User: I have two sequences, and I want to learn what makes a binder better against this target.
Target, an FCD domain-containing protein from Paenibacillus foliorum: MFVTPMSLKDLNELFELCIHLETLVVEKAATLIPEQELLQIKERMDSFSKVKPVSDSEFLQYVFEMNELLHGVTLQYCGNDMLQNVVCGFIERIQSYLVFLQKNMNIDHSQLEWEENAQILHHLMQGNVQEASRALRLHLQNSLERTKIYFHEAFLFCD
Starting minibinder, 83 residues: DLIEFAEFMLQQMKNFLDLYPDLMSEEELKEFNDIRDQAKDLMKKVASSGSSSVSPEEFYERFFKIAQQYFKLKRRVLRKALQ

Computed backbone of the complex, before any changes:
Amino acid sequence: MFVTPMSLKDLNELFELCIHLETLVVEKAATLIPEQELLQIKERMDSFSKVKPVSDSEFLQYVFEMNELLHGVTLQYCGNDMLQNVVCGFIERIQSYLVFLQKNMNIDHSQLEWEENAQILHHLMQGNVQEASRALRLHLQNSLERTKIYFHEAFLFCD
Amino acid sequence: DLIEFAEFMLQQMKNFLDLYPDLMSEEELKEFNDIRDQAKDLMKKVASSGSSSVSPEEFYERFFKIAQQYFKLKRRVLRKALQ
């Protein structure tokens, strides 16, 4: 077993903080995001749907881009620079975990990630702040559970 | 298999550059390339694998920090793009 900077305890704590703080980010940002920026994200996502990915790797790339664009826009418009910086730091650490867990990532789970982010975007575009916040919370809870499966398979099960 | 982690991140970095070829300023691109070079240098030390120069623990620690640098740069660059 490797001695690593990664731990399941750290992962759980990161997501716990992200769930609360990013929910706050969305609630603060939801009415402030220019409609044009939401439309640009939607158009980008729709272009991926029309291209039909050739491989699982290509689809995973689209999922990663959607996550970056969607989370980025809410952070940009949350109106609190300290909140933005703190949440960005947690997200960057979670993304670093995913680099090490990539071999265990599941394409079916990537489809769920896509659908969850599409729901968040839909509610933001409709101006439904509470529904966007709820969709984000559910997404982060589901993402934690999926990432724990990858962690278990990578470090606790596969040996 | 340590090399596989670095290859995945390098592929993600390539994909980002391909999706956004004109997004990064000259300064940001220099930072991007430095991060990429750090990852490649770490891979080179592991690929010389009869070597005792980098333990698995040291590899994970160094690579985790390199990955964090990349995602920090990526976030900063993408945040500007949504202006």
What does the site look like?

Expert: It is mostly a helical surface. Greasy target residues such as F64, L69, V99 and F100 lie among acidic ones: E58, E65, E68 and E92. A loop carrying F2, P5 and M6 borders it. The structures here are all predicted, and every verdict on binding is inferred from them; nothing was measured. For the starting binder, the prediction doesn't settle on a reliable position, so its contacts can't be read.

User: Take E61D and A67R first, both on the binder's helix 3. What happens?

Expert: The variant is predicted to bind worse, so the starting sequence remains the working design. E61D shortens an acidic side chain, while A67R swaps a tiny one for a long, positively charged one. Neither the old nor the new complex has a trustworthy pose, so the contacts can't explain the drop or divide it between the two mutations.

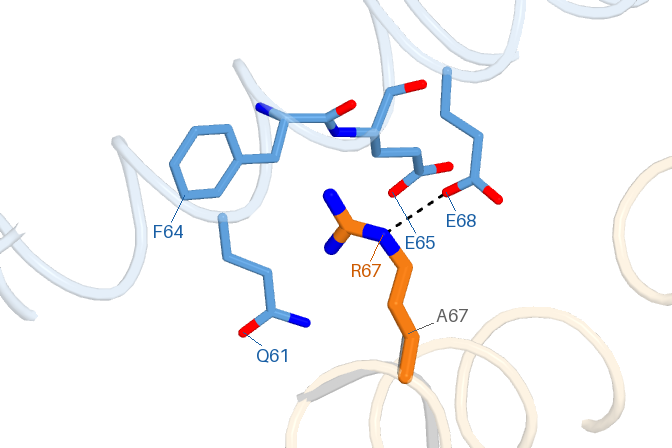
Close-up of A67R, old side chain gray and new one orange, with target residues Q61, F64, E65 and E68 in blue and the old binder laid onto the new pose. Throughout, dashed lines are the polar contacts of just the one model drawn; the description keeps to bonds found in a majority of the models.

User: What about F64Y on helix 3, together with Q83L in the loop at the binder's end?

Expert: Computed binding hardly moves, and the working design stays put. Y64 sits against the target's R93, S96, Y97 and F100, while L83 only grazes E37 and Q76. Tyrosine keeps the aromatic ring of phenylalanine, which may be why the swap is tolerated, though there is no reliable earlier pose for comparison.

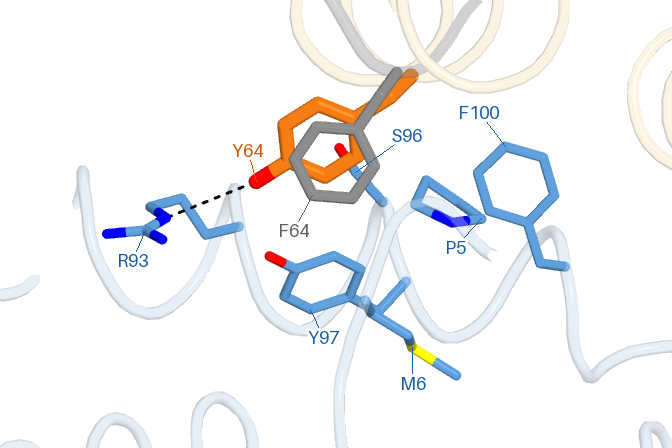
Close-up of F64Y with target residues P5, M6, R93, S96, Y97 and F100.

User: Next, D1N in the opening loop and N15V on helix 1?

Expert: This variant is superior by the score and becomes the working design, carrying N1 and V15 forward. N1 makes no lasting contact with the target. V15 rests against target S57, E58 and Q61, where a compact greasy side chain may fit better than a polar asparagine. That makes V15 the likelier contributor, but the two mutations were only tested together.

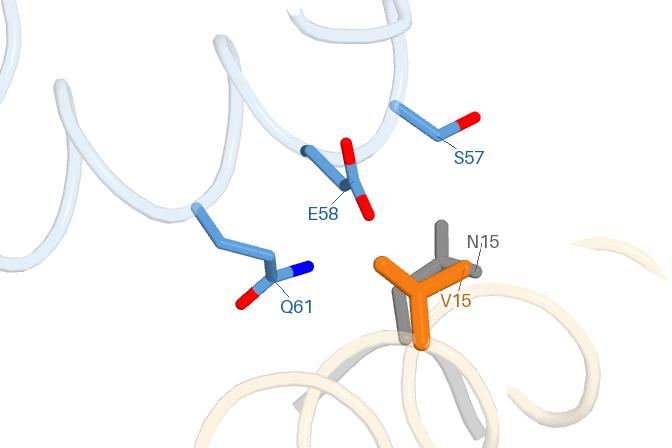
Close-up of N15V with target residues S57, E58 and Q61, the old binder laid onto the new pose.

User: With that pose to work from, how do L19F on helix 1 and R75Y on helix 3 do?

Expert: Computed binding goes down sharply, and the mutations are dropped. In the working design, L19 lies against target E58, Q61 and Y62. R75 forms salt bridges with E68 and E92 and a hydrogen bond to Q95. The variant has no dependable pose, so both sets of contacts are lost from view. R75Y removes a positive charge facing two acids, a plausible cause, but L19F may share the blame.

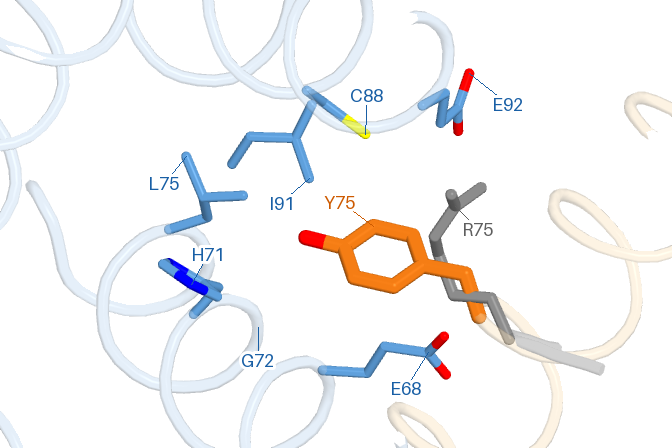
Close-up of R75Y with target residues E68, H71, G72, L75, C88, I91 and E92.

User: And F64M with K72Y, both on helix 3?

Expert: The pair is expected to reduce affinity, so the working design is unchanged. F64 had been nestled against target S96, Y97 and F100. M64 keeps S96 and F100, loses Y97, and reaches V3 and M6 instead. Y72 stays beside E92 and adds a hydrogen bond to it. Elsewhere, R75 loses its hydrogen bond to Q95, and Y60 lets go of F155. Losing an aromatic ring at position 64 could matter here, but K72Y also gives up a positive charge next to an acid.

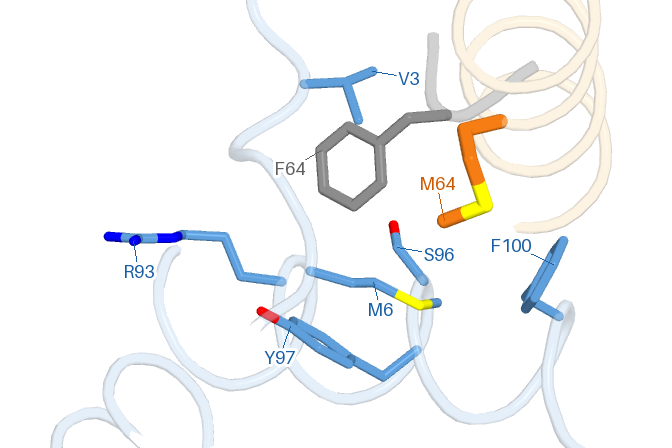
Close-up of F64M with target residues V3, M6, R93, S96, Y97 and F100.

User: Then K74M and R75K, side by side on helix 3?

Expert: This one is far inferior by the score, and neither mutation is kept. K74 had a hydrogen bond to target Q61 and lay along F64; R75 had its salt bridges to E68 and E92. The variant has no pose to trust. K75 keeps the positive charge, so charge alone may not be enough at that position, although losing the polar end of K74 could equally be at fault.

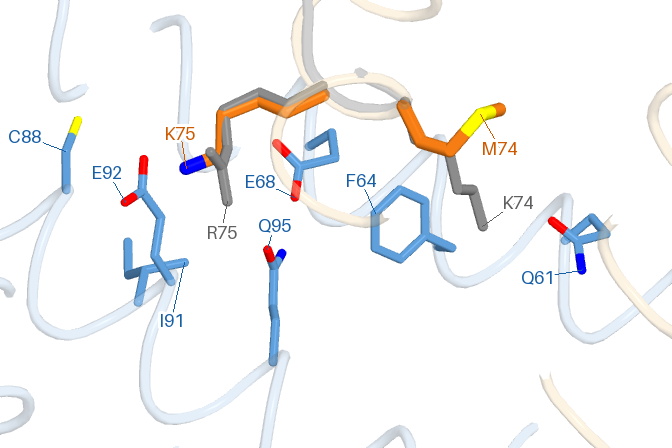
Close-up of R75K and K74M with target residues Q61, F64, E68, C88, I91, E92 and Q95, the variant laid onto the earlier design's pose.

User: What does A81V do by itself, near the end of helix 3?

Expert: It is predicted to bind much more tightly, and V81 joins the working design. A81 had no settled contact; V81 reaches target E65 and L69. Nearby, R79 now meets E68, and L82 meets Q40 and R44. Some contacts disappear, including the hydrogen bond from R75 to Q95. As the only mutation, A81V earns the credit, probably because its larger greasy side chain fills space that alanine left open.

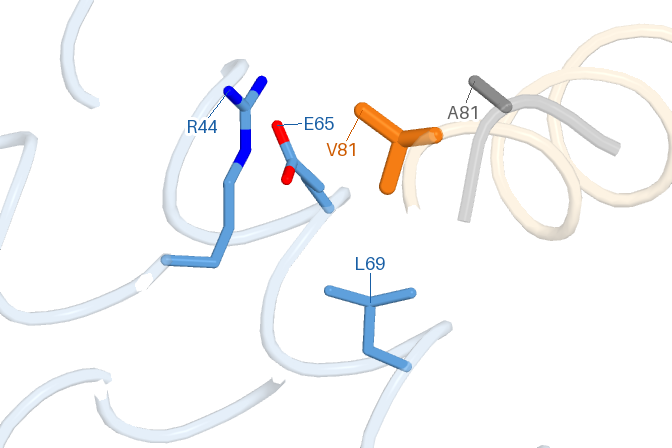
Close-up of A81V with target residues R44, E65 and L69.

User: How about F71Y and L78I, again on helix 3?

Expert: There is no real change in predicted binding, so the working design stands. F71 had touched target F64, Q95 and V99. Y71 keeps F64 and Q95, loses V99, and gains E68, with a hydrogen bond, and E92. I78 keeps E65 but trades E68 for F64. Both mutations are conservative in size, and the gains and losses seem to cancel out.

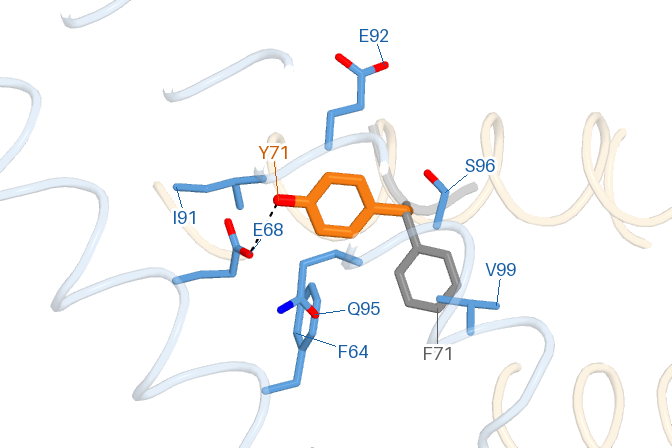
Close-up of F71Y with target residues F64, E68, I91, E92, Q95, S96 and V99.

User: And F64V with L78H?

Expert: The variant is predicted to bind more weakly and isn't carried forward. V64 still meets target Y97 and F100 but no longer S96. H78 holds E65 and E68, adding L69 and a hydrogen bond to E65. The whole binder shifts, and V15 loses S57 and E58. Valine is much smaller than phenylalanine and may fill the spot poorly, but the histidine and the shift muddy that reading.

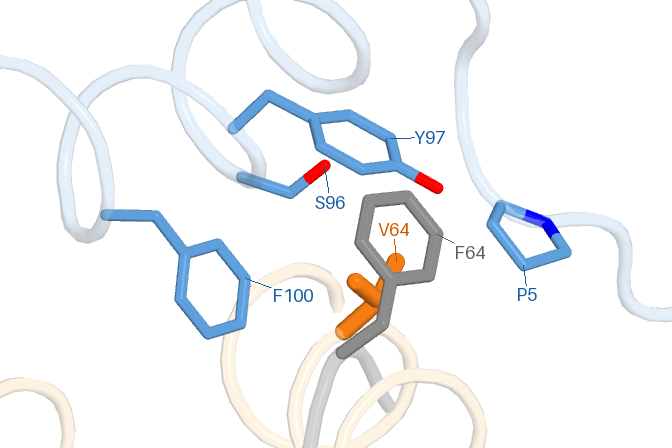
Close-up of F64V with target residues P5, S96, Y97 and F100.

User: Does F71Y behave differently when it comes with R79K?

Expert: No, the score is again level with the working design, which is kept. Y71 once more forms a hydrogen bond to target E68 and also touches E92 and Q95. K79 loses the salt bridge that R79 had with E68 and makes no stable contact. That salt bridge may therefore be dispensable, or Y71's new bond to the same glutamate may make up for it.

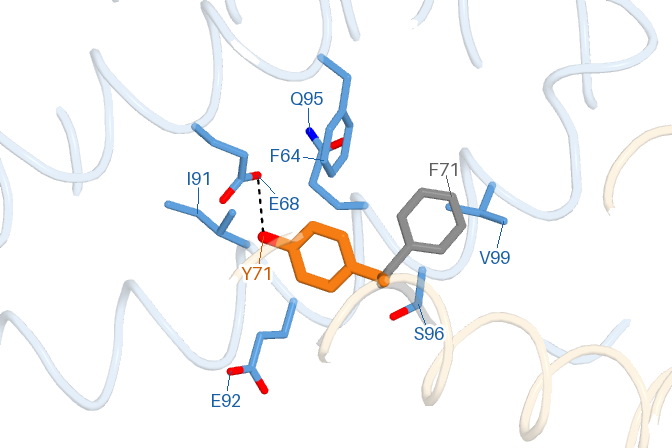
Close-up of F71Y with target residues F64, E68, I91, E92, Q95, S96 and V99.

User: What if L19F is combined with F63L, one on helix 1 and one on helix 3?

Expert: Computed binding goes down, and both are set aside. The contacts don't show why: F19 touches target E58, Q61 and Y62 just as L19 did, and L63 meets V99 and F100 just as F63 did. The size and shape of the side chains may matter in ways a contact list misses.

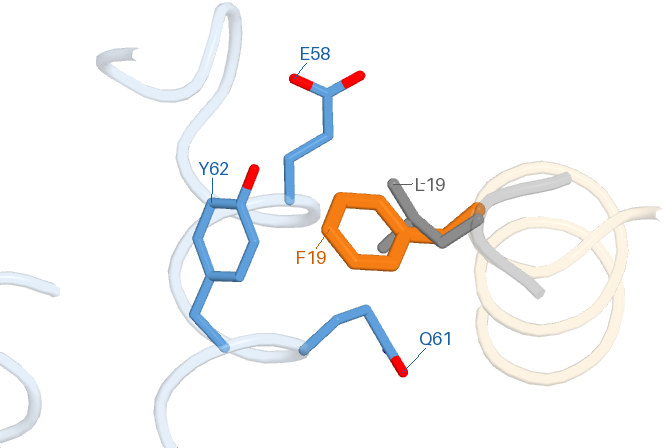
Close-up of L19F with target residues E58, Q61 and Y62.

User: Now F71K on helix 3 and L82A in the loop after it?

Expert: This variant is predicted to bind far worse, and the working design remains. L82 had been in a pocket formed by target Q40, I41, R44 and L69, and F71 had covered F64, Q95 and V99. No firm pose survives. Both mutations remove greasy bulk from greasy surroundings, which likely hurts, but this pair can't show which loss counts more.

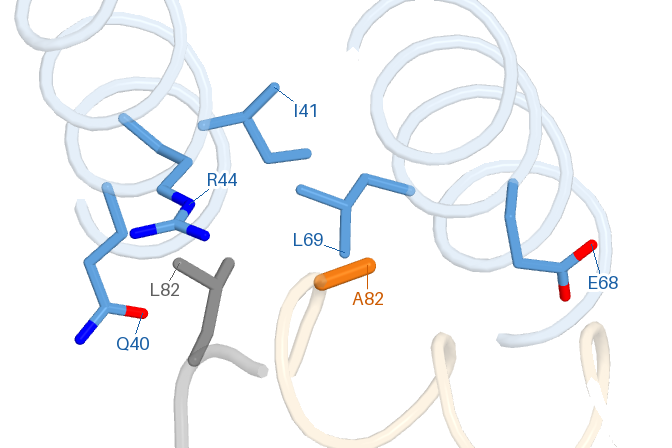
Close-up of L82A with target residues Q40, I41, R44, E68 and L69, the variant laid onto the earlier design's pose.

User: P56Y and A67G, both on helix 3?

Expert: Together they are predicted to bind better, so Y56 and G67 enter the working design. Neither P56 nor Y56 touches the target steadily, and G67 meets V99 more lightly than A67 did. The gains lie elsewhere: F5 reaches K103, E61 reaches F2, and Q68 forms a hydrogen bond to S96. A smaller residue at 67 might let the helix sit more comfortably, but the pair leaves credit unassigned.

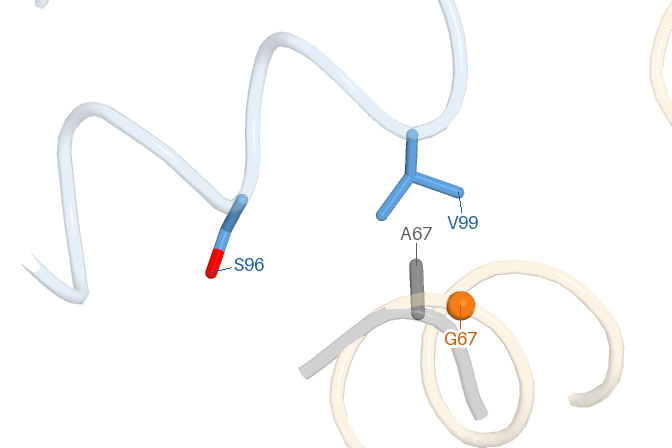
Close-up of A67G with target residues S96 and V99.

User: And K65F alone, on helix 3?

Expert: It makes no meaningful difference to the computed binding, and K65 stays. K65 only brushed target F2, and F65 has no lasting contact at all. With so little contact either way, this position probably sits at the margin of the interface.

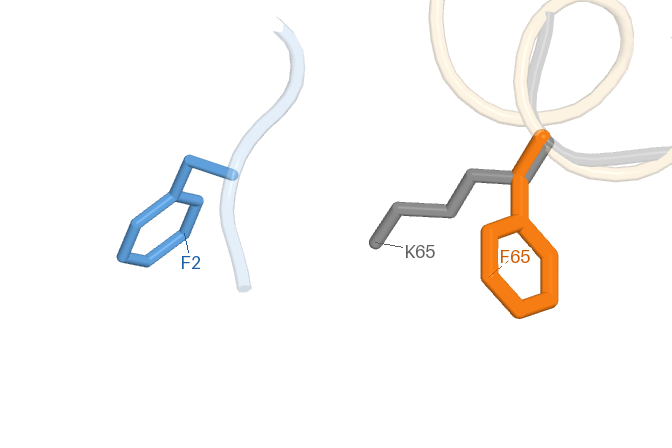
Close-up of K65F with target residue F2.

User: What about Q11E and M13L on helix 1?

Expert: The variant is inferior by the score and is left behind. E11 gains a hydrogen bond to target S57, which Q11 had only skimmed, while position 13 has no steady contact before or after. Elsewhere, L78 loses E68 and L82 loses R44. Perhaps the added negative charge suits this acidic target poorly, but the contacts don't settle it.

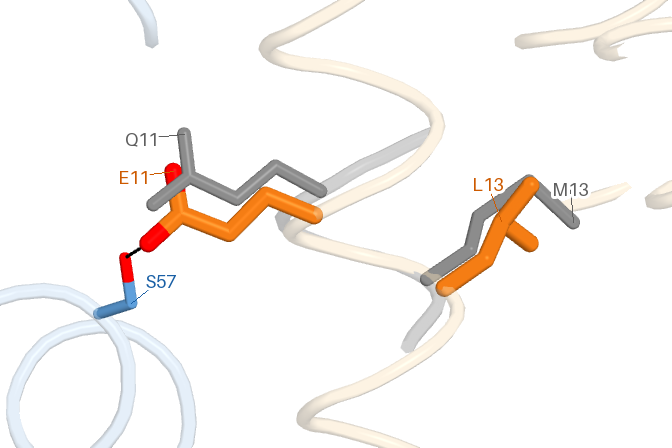
Close-up of Q11E and M13L with target residue S57.

User: F5W on helix 1, with L82H in the loop?

Expert: This pair is expected to bind less well, so it isn't adopted. W5 keeps target F100 but swaps K103 for F155. H82 still touches Q40, I41 and L69, loses R44, and gains E37, including a hydrogen bond to its backbone. Histidine is more polar than leucine and may suit this largely greasy pocket less, though F5W could also contribute.

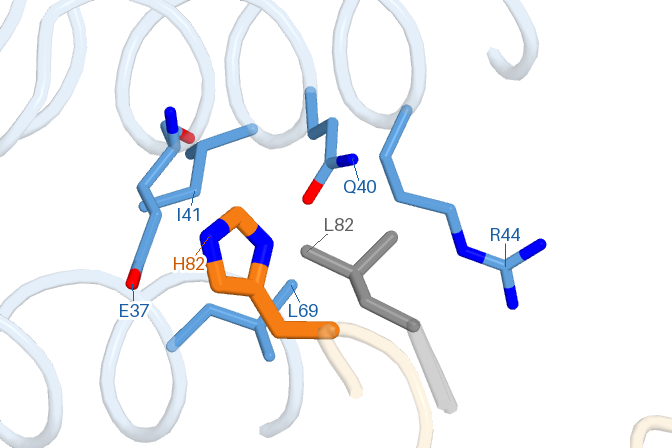
Close-up of L82H with target residues E37, Q40, I41, R44 and L69.

User: And F71K without a partner?

Expert: On its own, it is predicted to bind worse, and F71 is retained. F71 lies against target F64, L98, V99 and Q102. K71 keeps V99, touches Q95, and forms a hydrogen bond to Q102, but loses F64 and L98. A charged, flexible chain is probably a poor substitute for an aromatic ring here, whereas tyrosine was tolerated in two pairs.

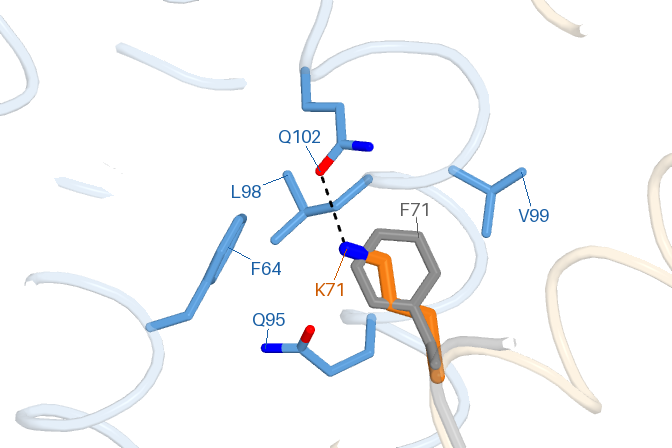
Close-up of F71K with target residues F64, Q95, L98, V99 and Q102.

User: So which design comes out on top?

Expert: The one carrying D1N, N15V, P56Y, A67G and A81V, which is predicted to bind far better than the starting binder and has a confident computed interface.
Best design: NLIEFAEFMLQQMKVFLDLYPDLMSEEELKEFNDIRDQAKDLMKKVASSGSSSVSYEEFYERFFKIGQQYFKLKRRVLRKVLQ

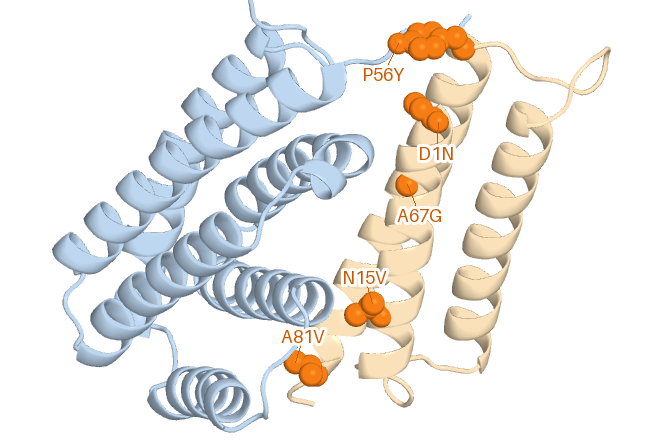
The whole final complex, with the target pale blue, the binder pale orange, and the side chains that differ from the start shown as orange spheres.

User: What does this target want from a binder?

Expert: The predictions favor a greasy core flanked by positive charge. On helix 3, F63 and F64 cover target F100, and F71 covers F64, L98 and V99. Keep position 71 aromatic: tyrosine holds level in pairs, while lysine alone is worse. At 64, tyrosine was also neutral in a pair, whereas methionine and valine appeared only in weaker ones.

Near the end of that helix, V81 is the clearest single gain, filling space beside E65 and L69. L82 should probably stay greasy and full-sized, since alanine and histidine both came in losing pairs. L19 looks best left as leucine, because both pairs with phenylalanine lost. V15 is favored on helix 1, though it arrived with D1N.

For charge, keep R75 facing E68 and E92; tyrosine and lysine there both came in pairs that fell sharply. K74, bonded to Q61, is worth keeping too, with less certainty. R79 seems more forgiving, as lysine was tolerated alongside F71Y. At 67, small looks safer than bulky: glycine came in a better pair and arginine in a worse one. Above all, avoid putting lysine into the greasy center or taking arginine away from the acidic patch.